Engineer: How does a binder cover a greasy patch when the rim around it is crowded with charged and polar side chains? That is the problem posed by this mostly helical site on an Hpt domain-containing protein from Eggerthellaceae.

The target sequence is: MTTLEQAYHELGCDYEGVTNRLMGDALIARFVGKFFEDESFAKLGEALAAQDVKAAFMAAHTLKGVCQNLGLDNLYAPSSELTEVLRAGSLEGADELYAKVAAEYRKTKEVLTPCLQ

The starting minibinder, 86 residues long, is: QPLPDPEYAYDLVDKYREKNNKFYTILRLSYWLADDIVHDGEKIDKDLVEKMYNLLKREKGKVKLPEEVERVADIVLSALKKYLNA

Folding the sequences together gives this model.
């Protein structure tokens, strides 16, 4: 049985920081669960497949913001990098950055989902 | 007052968050919760909504805010309070 704290530490994420902001596991778990239901990650993949740079930027920007709020540092870093590439109106290197985002998203979901009840 | 569009609210948070990451994280997540209630009609445990309301209200009282940020925070607080009273 993995606690939310243990899951954050396994992912290399900032549990202390998110607890300082949200004051406890109840709110953290609510928003982490909501994050996995959020369409931003799916929209990012769809937009990149369509080479729609503006839509991809909007999705990546939203995803980055949620990761920052929830202390998901492992996912925040590649999401931020991808956001800046897309902000510039470019797809150069986007596939590689998206692969990193997708890998961290899947891992984050796998590790955190058992904690959410 | 109507809840502002998500794009506006999230851009506003990004504009200011380096000055106070804690407050703007709380505002961003409070907005998300309010947006779920108002625009998606989501039924959310009132104990959780109350926790978020109290947290935003408390943290708003600790800081001086740009007028546009204060306006959004007040709209969010009003939306959450309305839900709690329903």
């Amino acid at each position: 049985m993995t606690t939310l704290e243990q899951a954050y530490h396994e992912l290399g994420c900032d549990y202390e920081g998110v607890t300082n902001r949200l004051m406890g596991d109840a709110l953290i778990a609510r928003f982490v669960g909501k994050f996995f239901e959020d369409e931003s990650f799916a929209k990012l993949g769809e937009a990149l497949a369509a080479q729609d740079v503006k839509a991809a930027f909007m999705a990546a920007h939203t995803l980055k913001g949620v990761c920052q709020n929830l202390g998901l540092d492992n996912l925040y870093a590649p999401s931020s990098e991808l956001t800046e590439v897309l902000r510039a109106g470019s797809l150069e290197g986007a596939d590689e950055l998206y692969a990193k985002v997708a890998a961290e998203y899947r891992k984050t979901k796998e590790v955190l989902t058992p904690c959410l009840q | 007052q109507p809840l502002p569009d998500p794009e506006y609210a999230y851009d506003l948070v990004d504009k200011y968050r380096e000055k106070n990451n804690k407050f703007y994280t709380i505002l961003r997540l409070s907005y998300w919760l309010a947006d779920d209630i108002v625009h998606d009609g989501e039924k959310i445990d009132k104990d959780l909504v109350e926790k978020m309301y109290n947290l935003l209200k408390r943290e708003k009282g600790k800081v001086k805010l740009p007028e546009e940020v204060e306006r959004v925070a007040d709209i969010v607080l009003s939306a959450l309070k309305k839900y709690l009273n329903a």

Analyst: All the structures and binding outcomes here come from computation, with nothing measured. At the start, the binder's second and third helices cover target L22, L27 and F31, while its D36 and E42 pair with target R30 and K34. We'll label target residues as such; all others are the binder's. Each design is compared with the parent sequence, meaning the best so far.

Engineer: L29, in helix 2, rests against target L22, F31 and N69. Would one expect L29->Y to bind less well than the parent sequence?

Analyst: Yes, far weaker binding is predicted. Of those partners, tyrosine keeps only target F31, and L55 loses target L22. Its polar hydroxyl probably suits this greasy spot poorly.

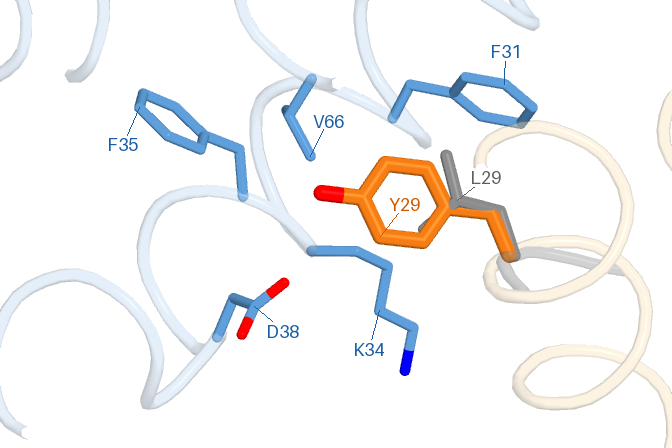
L29->Y near target F31, K34, F35, D38 and V66, with the old binder overlaid on the new pose, the old side chain gray, the new orange and target residues blue. Only one of the repeated predictions is pictured each time, with dashes for its possible hydrogen bonds; only those that persist from model to model count as bonds in the text.

Engineer: Loop residue I44 just grazes target R30. Where does I44->D land relative to the parent sequence?

Analyst: On par in the predictions, so it isn't kept. Aspartate finds no steady partner. D36 and E42 lose their salt bridges to target R30, while gains elsewhere, including a hydrogen bond from D11 to target H61, may compensate.

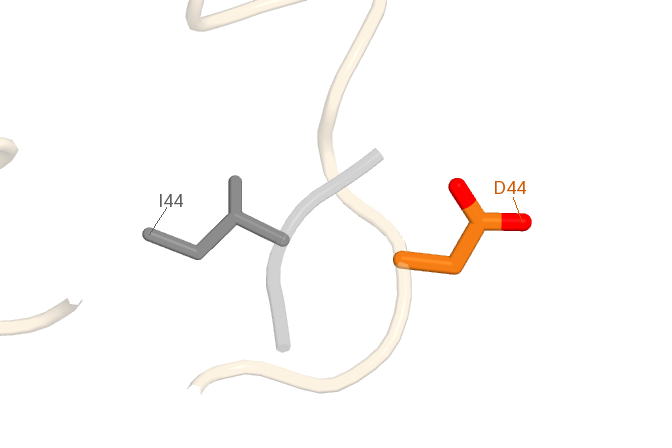
I44->D, with the old binder overlaid on the new pose and no target residue near enough to draw.

Engineer: In helix 1, D11 has no steady contact, while R17 lies against target Q68 and hydrogen-bonds to target N69. Up, down or flat for D11->N and R17->T together with L29->Y?

Analyst: Down, as modelled. N11 stays unengaged, T17 touches target H61 instead, and Y29 meets target F31, K34 and V66. Tyrosine is a likely burden, given its showing alone, but the other changes aren't separated out.

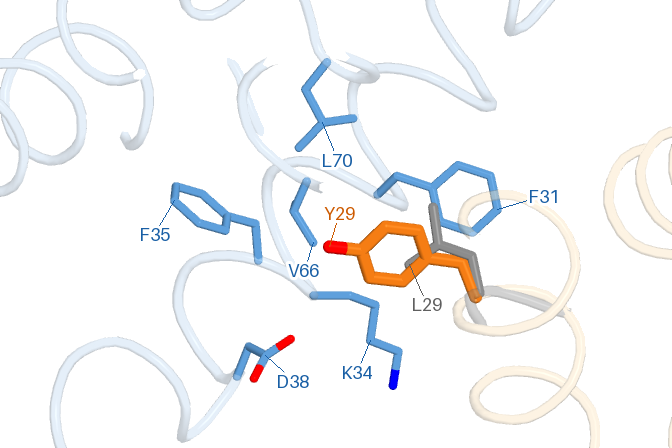
L29->Y near target F31, K34, F35, D38, V66 and L70, with the old binder overlaid on the new pose.

Engineer: I26, in helix 2, leans on target R21. Should I anticipate weaker binding from I26->V?

Analyst: No, comparable binding is expected, and the parent sequence stays. The shorter valine hardly reaches target R21, while K22 gains a hydrogen bond to the backbone of target N20. Isoleucine's extra carbon seems dispensable.

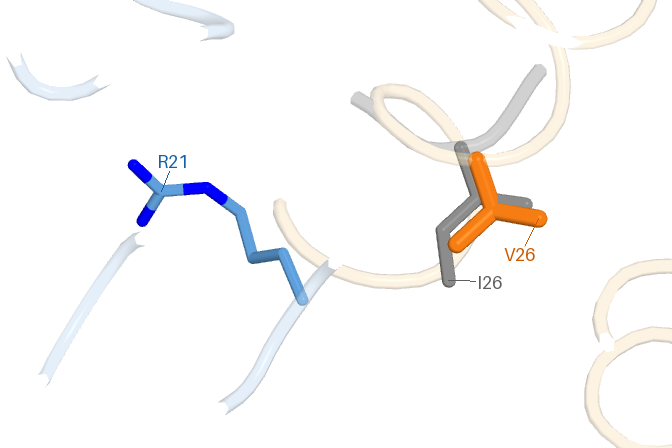
I26->V beside target R21.

Engineer: E7, in helix 1, brushes target M58. Where does E7->D land when joined by I26->E and L29->V at those helix 2 contacts?

Analyst: Below the parent sequence, by prediction. D7 and E26 make only glancing contacts, and V29 holds target L22 and N69 but misses target F31. The binder shifts, and R17 loses its hydrogen bond. Valine may be too short, though any of the changes could contribute.

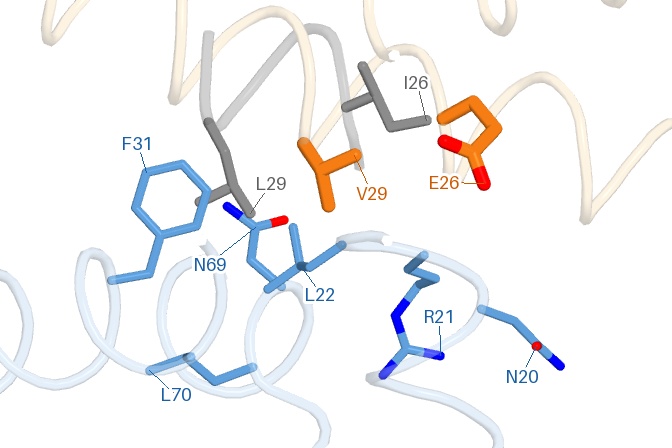
L29->V and I26->E with target N20, R21, L22, F31, N69 and L70.

Engineer: M52, in helix 3, sits against target L27 and F31. Is binding up, down or flat with M52->H plus R17->S, which replaces the arginine at target Q68 and N69?

Analyst: Predicted to be sharply down. S17 has no stable partner, H52 only skims target L22 and L27, and the binder moves. Giving up a hydrophobic contact and a polar one together probably explains it.

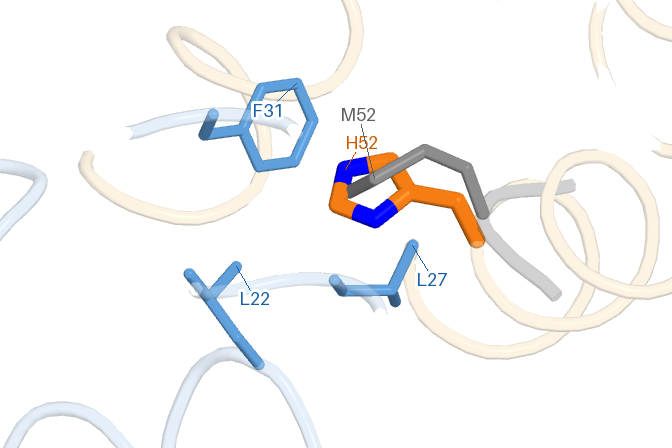
M52->H with target L22, L27 and F31.

Engineer: Also in helix 3, L48 covers target A26, L27 and R30, and L55 covers target L22 and M23. Would L48->Q with L55->M be expected to bind less well?

Analyst: Yes, the prediction is weaker binding. Q48 merely brushes target R30, and M55 does likewise at target L27. A polar amide and a more flexible chain apparently cover this surface less well than the leucine pair.

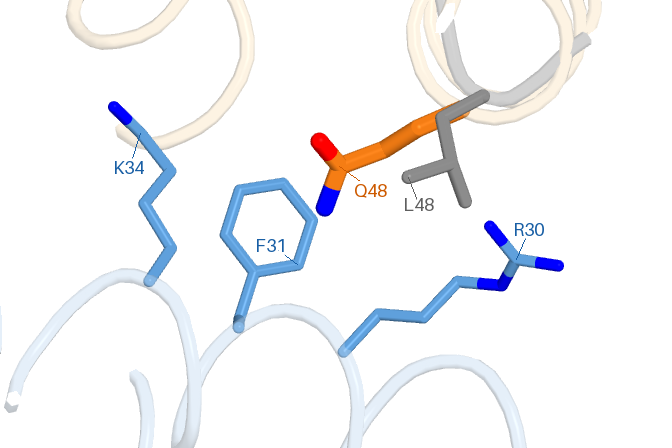
L48->Q near target R30, F31 and K34, with the old binder overlaid on the new pose.

Engineer: N21, in helix 2, lightly touches target R21 and Q68. Where does N21->K fall?

Analyst: Far above the parent sequence in predicted binding, so it takes over. Lysine itself only grazes target R21, which doesn't explain the gain. Elsewhere, E7 meets target F57 and forms a salt bridge with target R87, and Y10 meets target M58, while D36 and E42 lose salt bridges. Closer engagement of helix 1 may outweigh those losses.

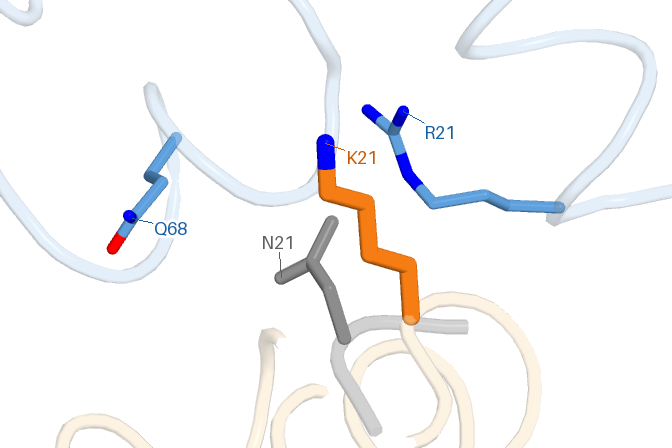
N21->K with target R21 and Q68.

Engineer: Now D11 bonds with target H61 and R87, L48 touches target R30 and F31, and L55 touches target M23. Up, down or flat for D11->N, L48->F and L55->P?

Analyst: Down, the predictions say. F48 adds target L27 and P55 retains target M23, but neutral N11 loses both the hydrogen bond and the salt bridge. The missing charge could be responsible, as could proline's tendency to disrupt a helix.

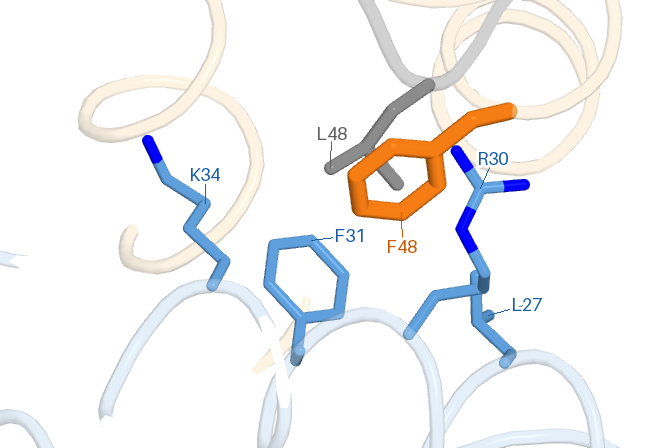
L48->F with target L27, R30, F31 and K34.

Engineer: R17 still holds target Q68 and N69, though near the like charge of target R21, and L29 keeps its original partners. Would one anticipate weaker binding from R17->Q with L29->F?

Analyst: Yes, weaker binding is expected. Locally things look good: Q17 hydrogen-bonds to target Q68 and N69, and F29 adds target V66 and L70. However, E7 loses target F57 and R87, and Y10 loses target M58, so the cost may lie in loosening helix 1.

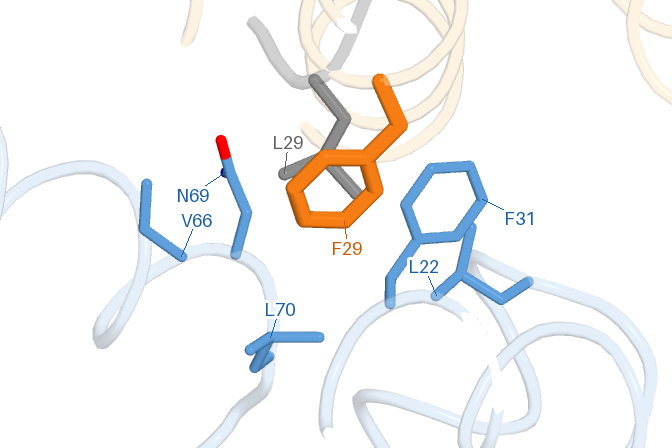
L29->F with target L22, F31, V66, N69 and L70.

Engineer: P6, in helix 1, rests on target M58, and K21 grazes target R21. Where does a design with P6->V and K21->E land?

Analyst: Far below the parent sequence, as computed. Both new residues make only faint contact. E7 loses its salt bridge, and Y10 comes away from target M58 and H61. That fits the idea that K21 indirectly supports helix 1, although losing proline may matter too.

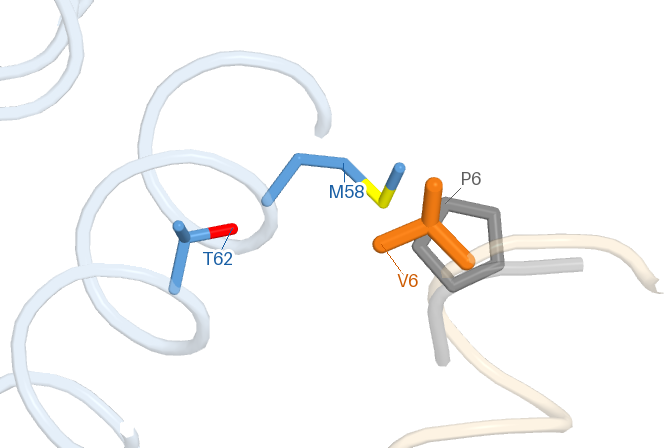
P6->V with target M58 and T62.

Engineer: D40, in helix 2, has no lasting contact with the target. Does D40->K send binding up, down or flat?

Analyst: Steeply down in the predictions. Lysine finds no partner either, but the binder shifts. D36 and E42 regain target R30, while E7 loses target F57 and R87 and Y10 loses target M58. The charge reversal seems to act indirectly in this sequence.

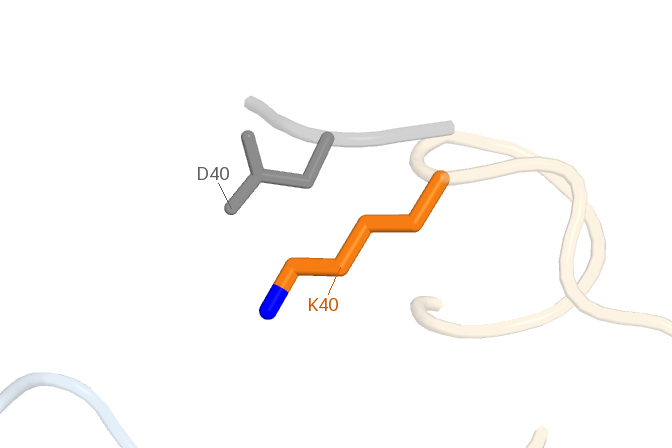
D40->K, with no target residue near enough to draw.

Engineer: R28, in helix 2, hydrogen-bonds to the backbone of target T62 and lies over target G65 and N69. Loop residue D45 pairs with target R30. Should R28->F with D45->F bind less well?

Analyst: No, better binding is predicted, and this becomes the parent sequence. F28 covers target G65, V66 and N69, F45 hardly touches target R30, and D14 gains a hydrogen bond to target Q68. Glycine's lack of a side chain plausibly leaves room for a flat ring, but neither change can be credited alone.

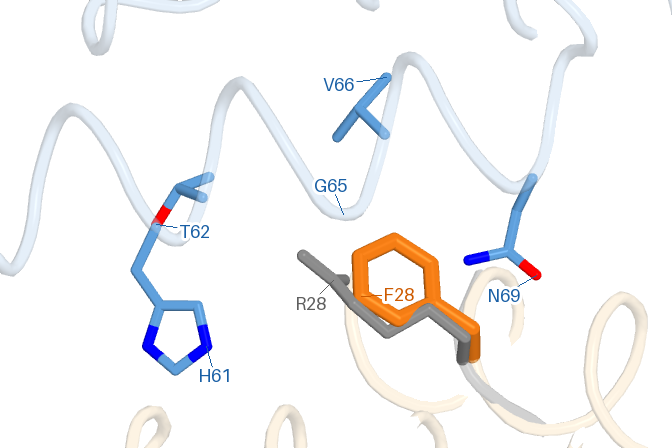
R28->F with target H61, T62, G65, V66 and N69.

Engineer: In helix 1, D11 bonds with target H61 and R87, and D14 with target K64 and Q68. Where do D11->E and D14->Q together place the design?

Analyst: Level in predicted binding, so neither is kept. E11 preserves both interactions. Q14 keeps the hydrogen bond to target Q68 but loses the salt bridge to target K64, suggesting that this bridge is expendable.

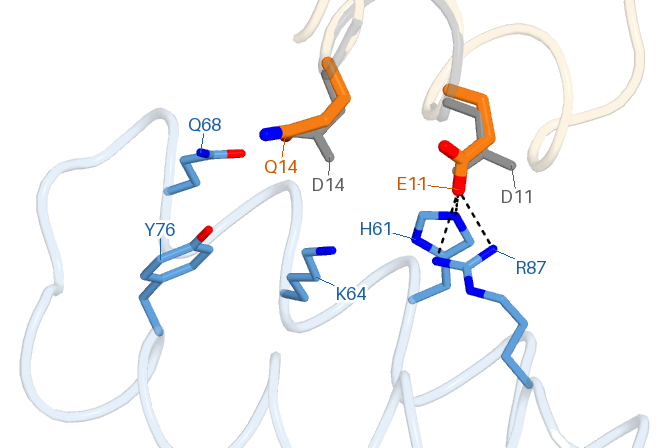
D11->E and D14->Q with target H61, K64, Q68, Y76 and R87.

Engineer: K22, in helix 2, lies along target R21 and M23. Up, down or flat for K22->Y combined with D14->E?

Analyst: Down, as modelled. Y22 has the same neighbours, and E14 keeps the bridge to target K64 but drops the hydrogen bond to target Q68. T25 also loses target N69. The fit around those two target amides may matter more than the bridge, though either change could disturb it.

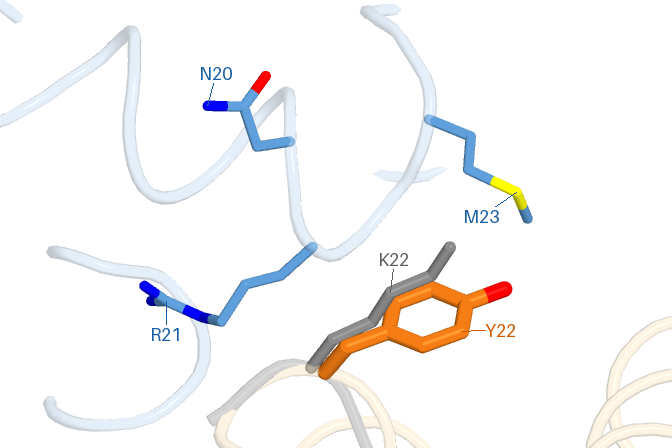
K22->Y with target N20, R21 and M23.

Engineer: E7 now rests on target F57 and M58, while D40 and loop residue E42 lack steady partners. Would one expect weaker binding from E7->T, D40->K and E42->K?

Analyst: No, stronger binding is expected, and all three enter the parent sequence. T7 keeps target F57, and both lysines form salt bridges with target E39. D40->K alone fares badly in an earlier parent sequence, so context evidently matters. Removing the nearby negative charge of E42 may help this region approach the acidic target residue.

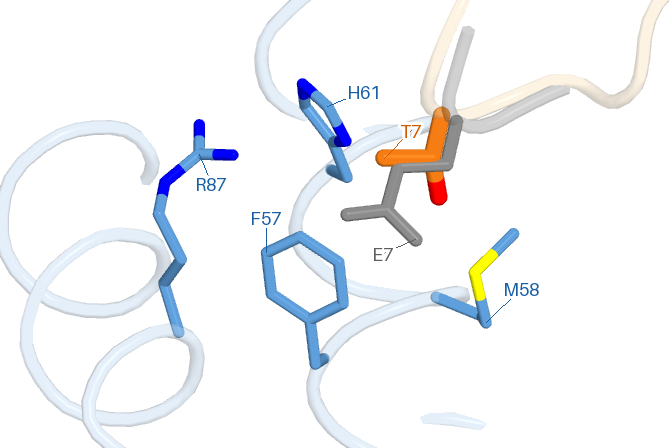
E7->T with target F57, M58, H61 and R87.

Engineer: D11 still bonds with target H61 and R87. Where does D11->E land by itself?

Analyst: On par, by prediction, so D11 stays. Glutamate keeps both bonds and presses against target H61, but P6, T7 and D14 lose target M58, F57 and K64, respectively. The longer acid seems to trade one fit for another.

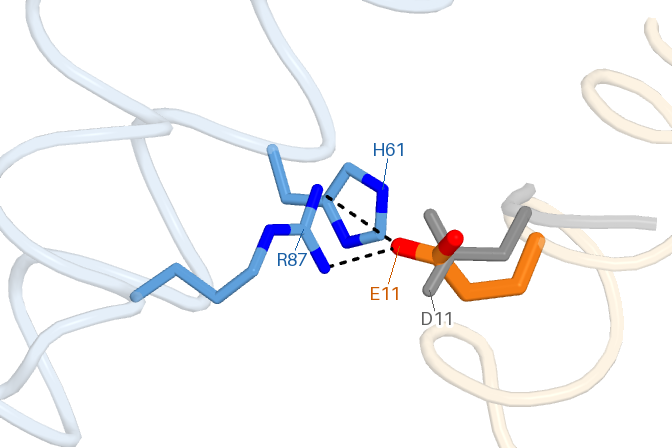
D11->E with target H61 and R87.

Engineer: K42, in the loop, pairs with target E39. Is K42->M up, down or flat?

Analyst: Flat in the predictions, and it isn't adopted. Methionine makes no steady contact, and R17 loses its hydrogen bond to target N69. The K42 salt bridge therefore looks unnecessary, although the absence of an acid there might still count.

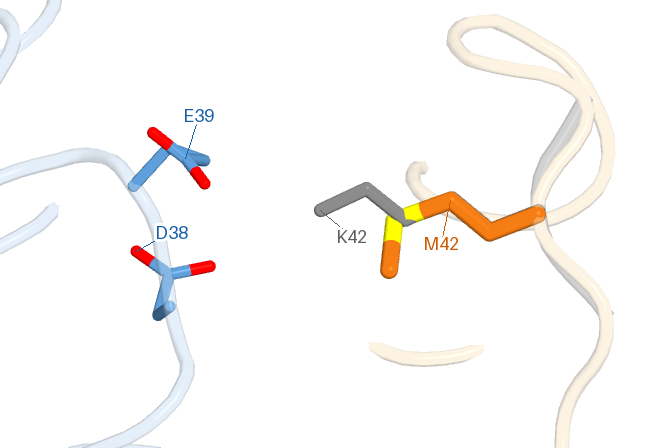
K42->M with target D38 and E39.

Engineer: L29 now nestles against target L22, F31 and L70. Would L29->F, paired with D11->E at target H61 and R87, be expected to bind less well?

Analyst: No, similar binding is predicted, and the parent sequence stands. E11 behaves as it does alone, and F29 keeps leucine's partners while adding target N69. A ring appears tolerable here, which points to the hydroxyl as tyrosine's problem, though the surrounding sequences differ.

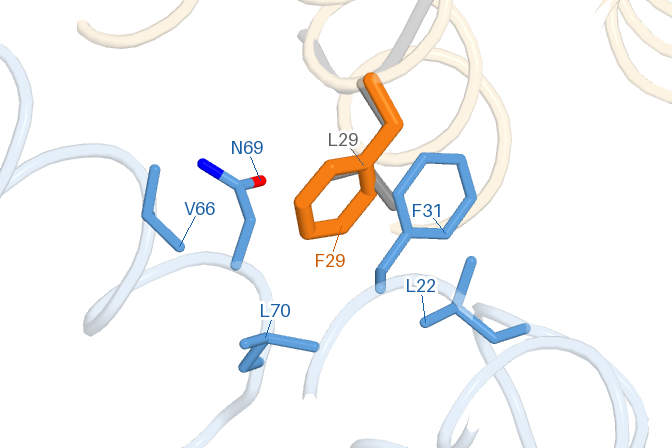
L29->F with target L22, F31, V66, N69 and L70.

Engineer: Which design ranks best overall?

Analyst: The one carrying E7->T, N21->K, R28->F, D40->K, E42->K and D45->F. It is predicted to bind far better than the start, and its interface is modelled with confidence.

Its sequence is: QPLPDPTYAYDLVDKYREKNKKFYTILFLSYWLADDIVHKGKKIFKDLVEKMYNLLKREKGKVKLPEEVERVADIVLSALKKYLNA

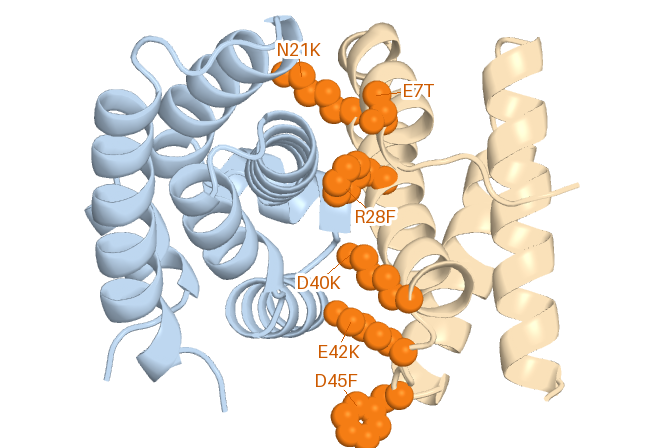
The whole final complex, with the target pale blue, the binder pale orange and side chains that differ from the start as orange spheres.

Engineer: So what does this target want from a binder?

Analyst: The predictions favor a hydrophobic centre: F28 over target G65 and V66, leucine or phenylalanine at 29 against target L22, F31 and L70, and W32 and L33 around target F31. From helix 3, L48, M52 and L55 extend that cover across target M23, L27 and F31.

Around it, they favor a well-seated helix 1, with Y10 at target H61 and T62, either acid at 11 for target H61 and R87, and side chains at 14 and 17 that can hydrogen-bond to target Q68 and N69. Lysine at 21 gives the clearest gain from a single change, apparently indirectly. At the rim, D36 and D47 meet target K34 and R30, and K40 meets target E39, though that lysine is favored only in company with other changes.

They discourage tyrosine at 29 and, on the less certain evidence of combined changes, valine at 29, short side chains at 17, an acid at 21, and polar residues or proline on the hydrophobic face of helix 3. Extra local contacts are not favored when they come at the expense of helix 1's hold on the target.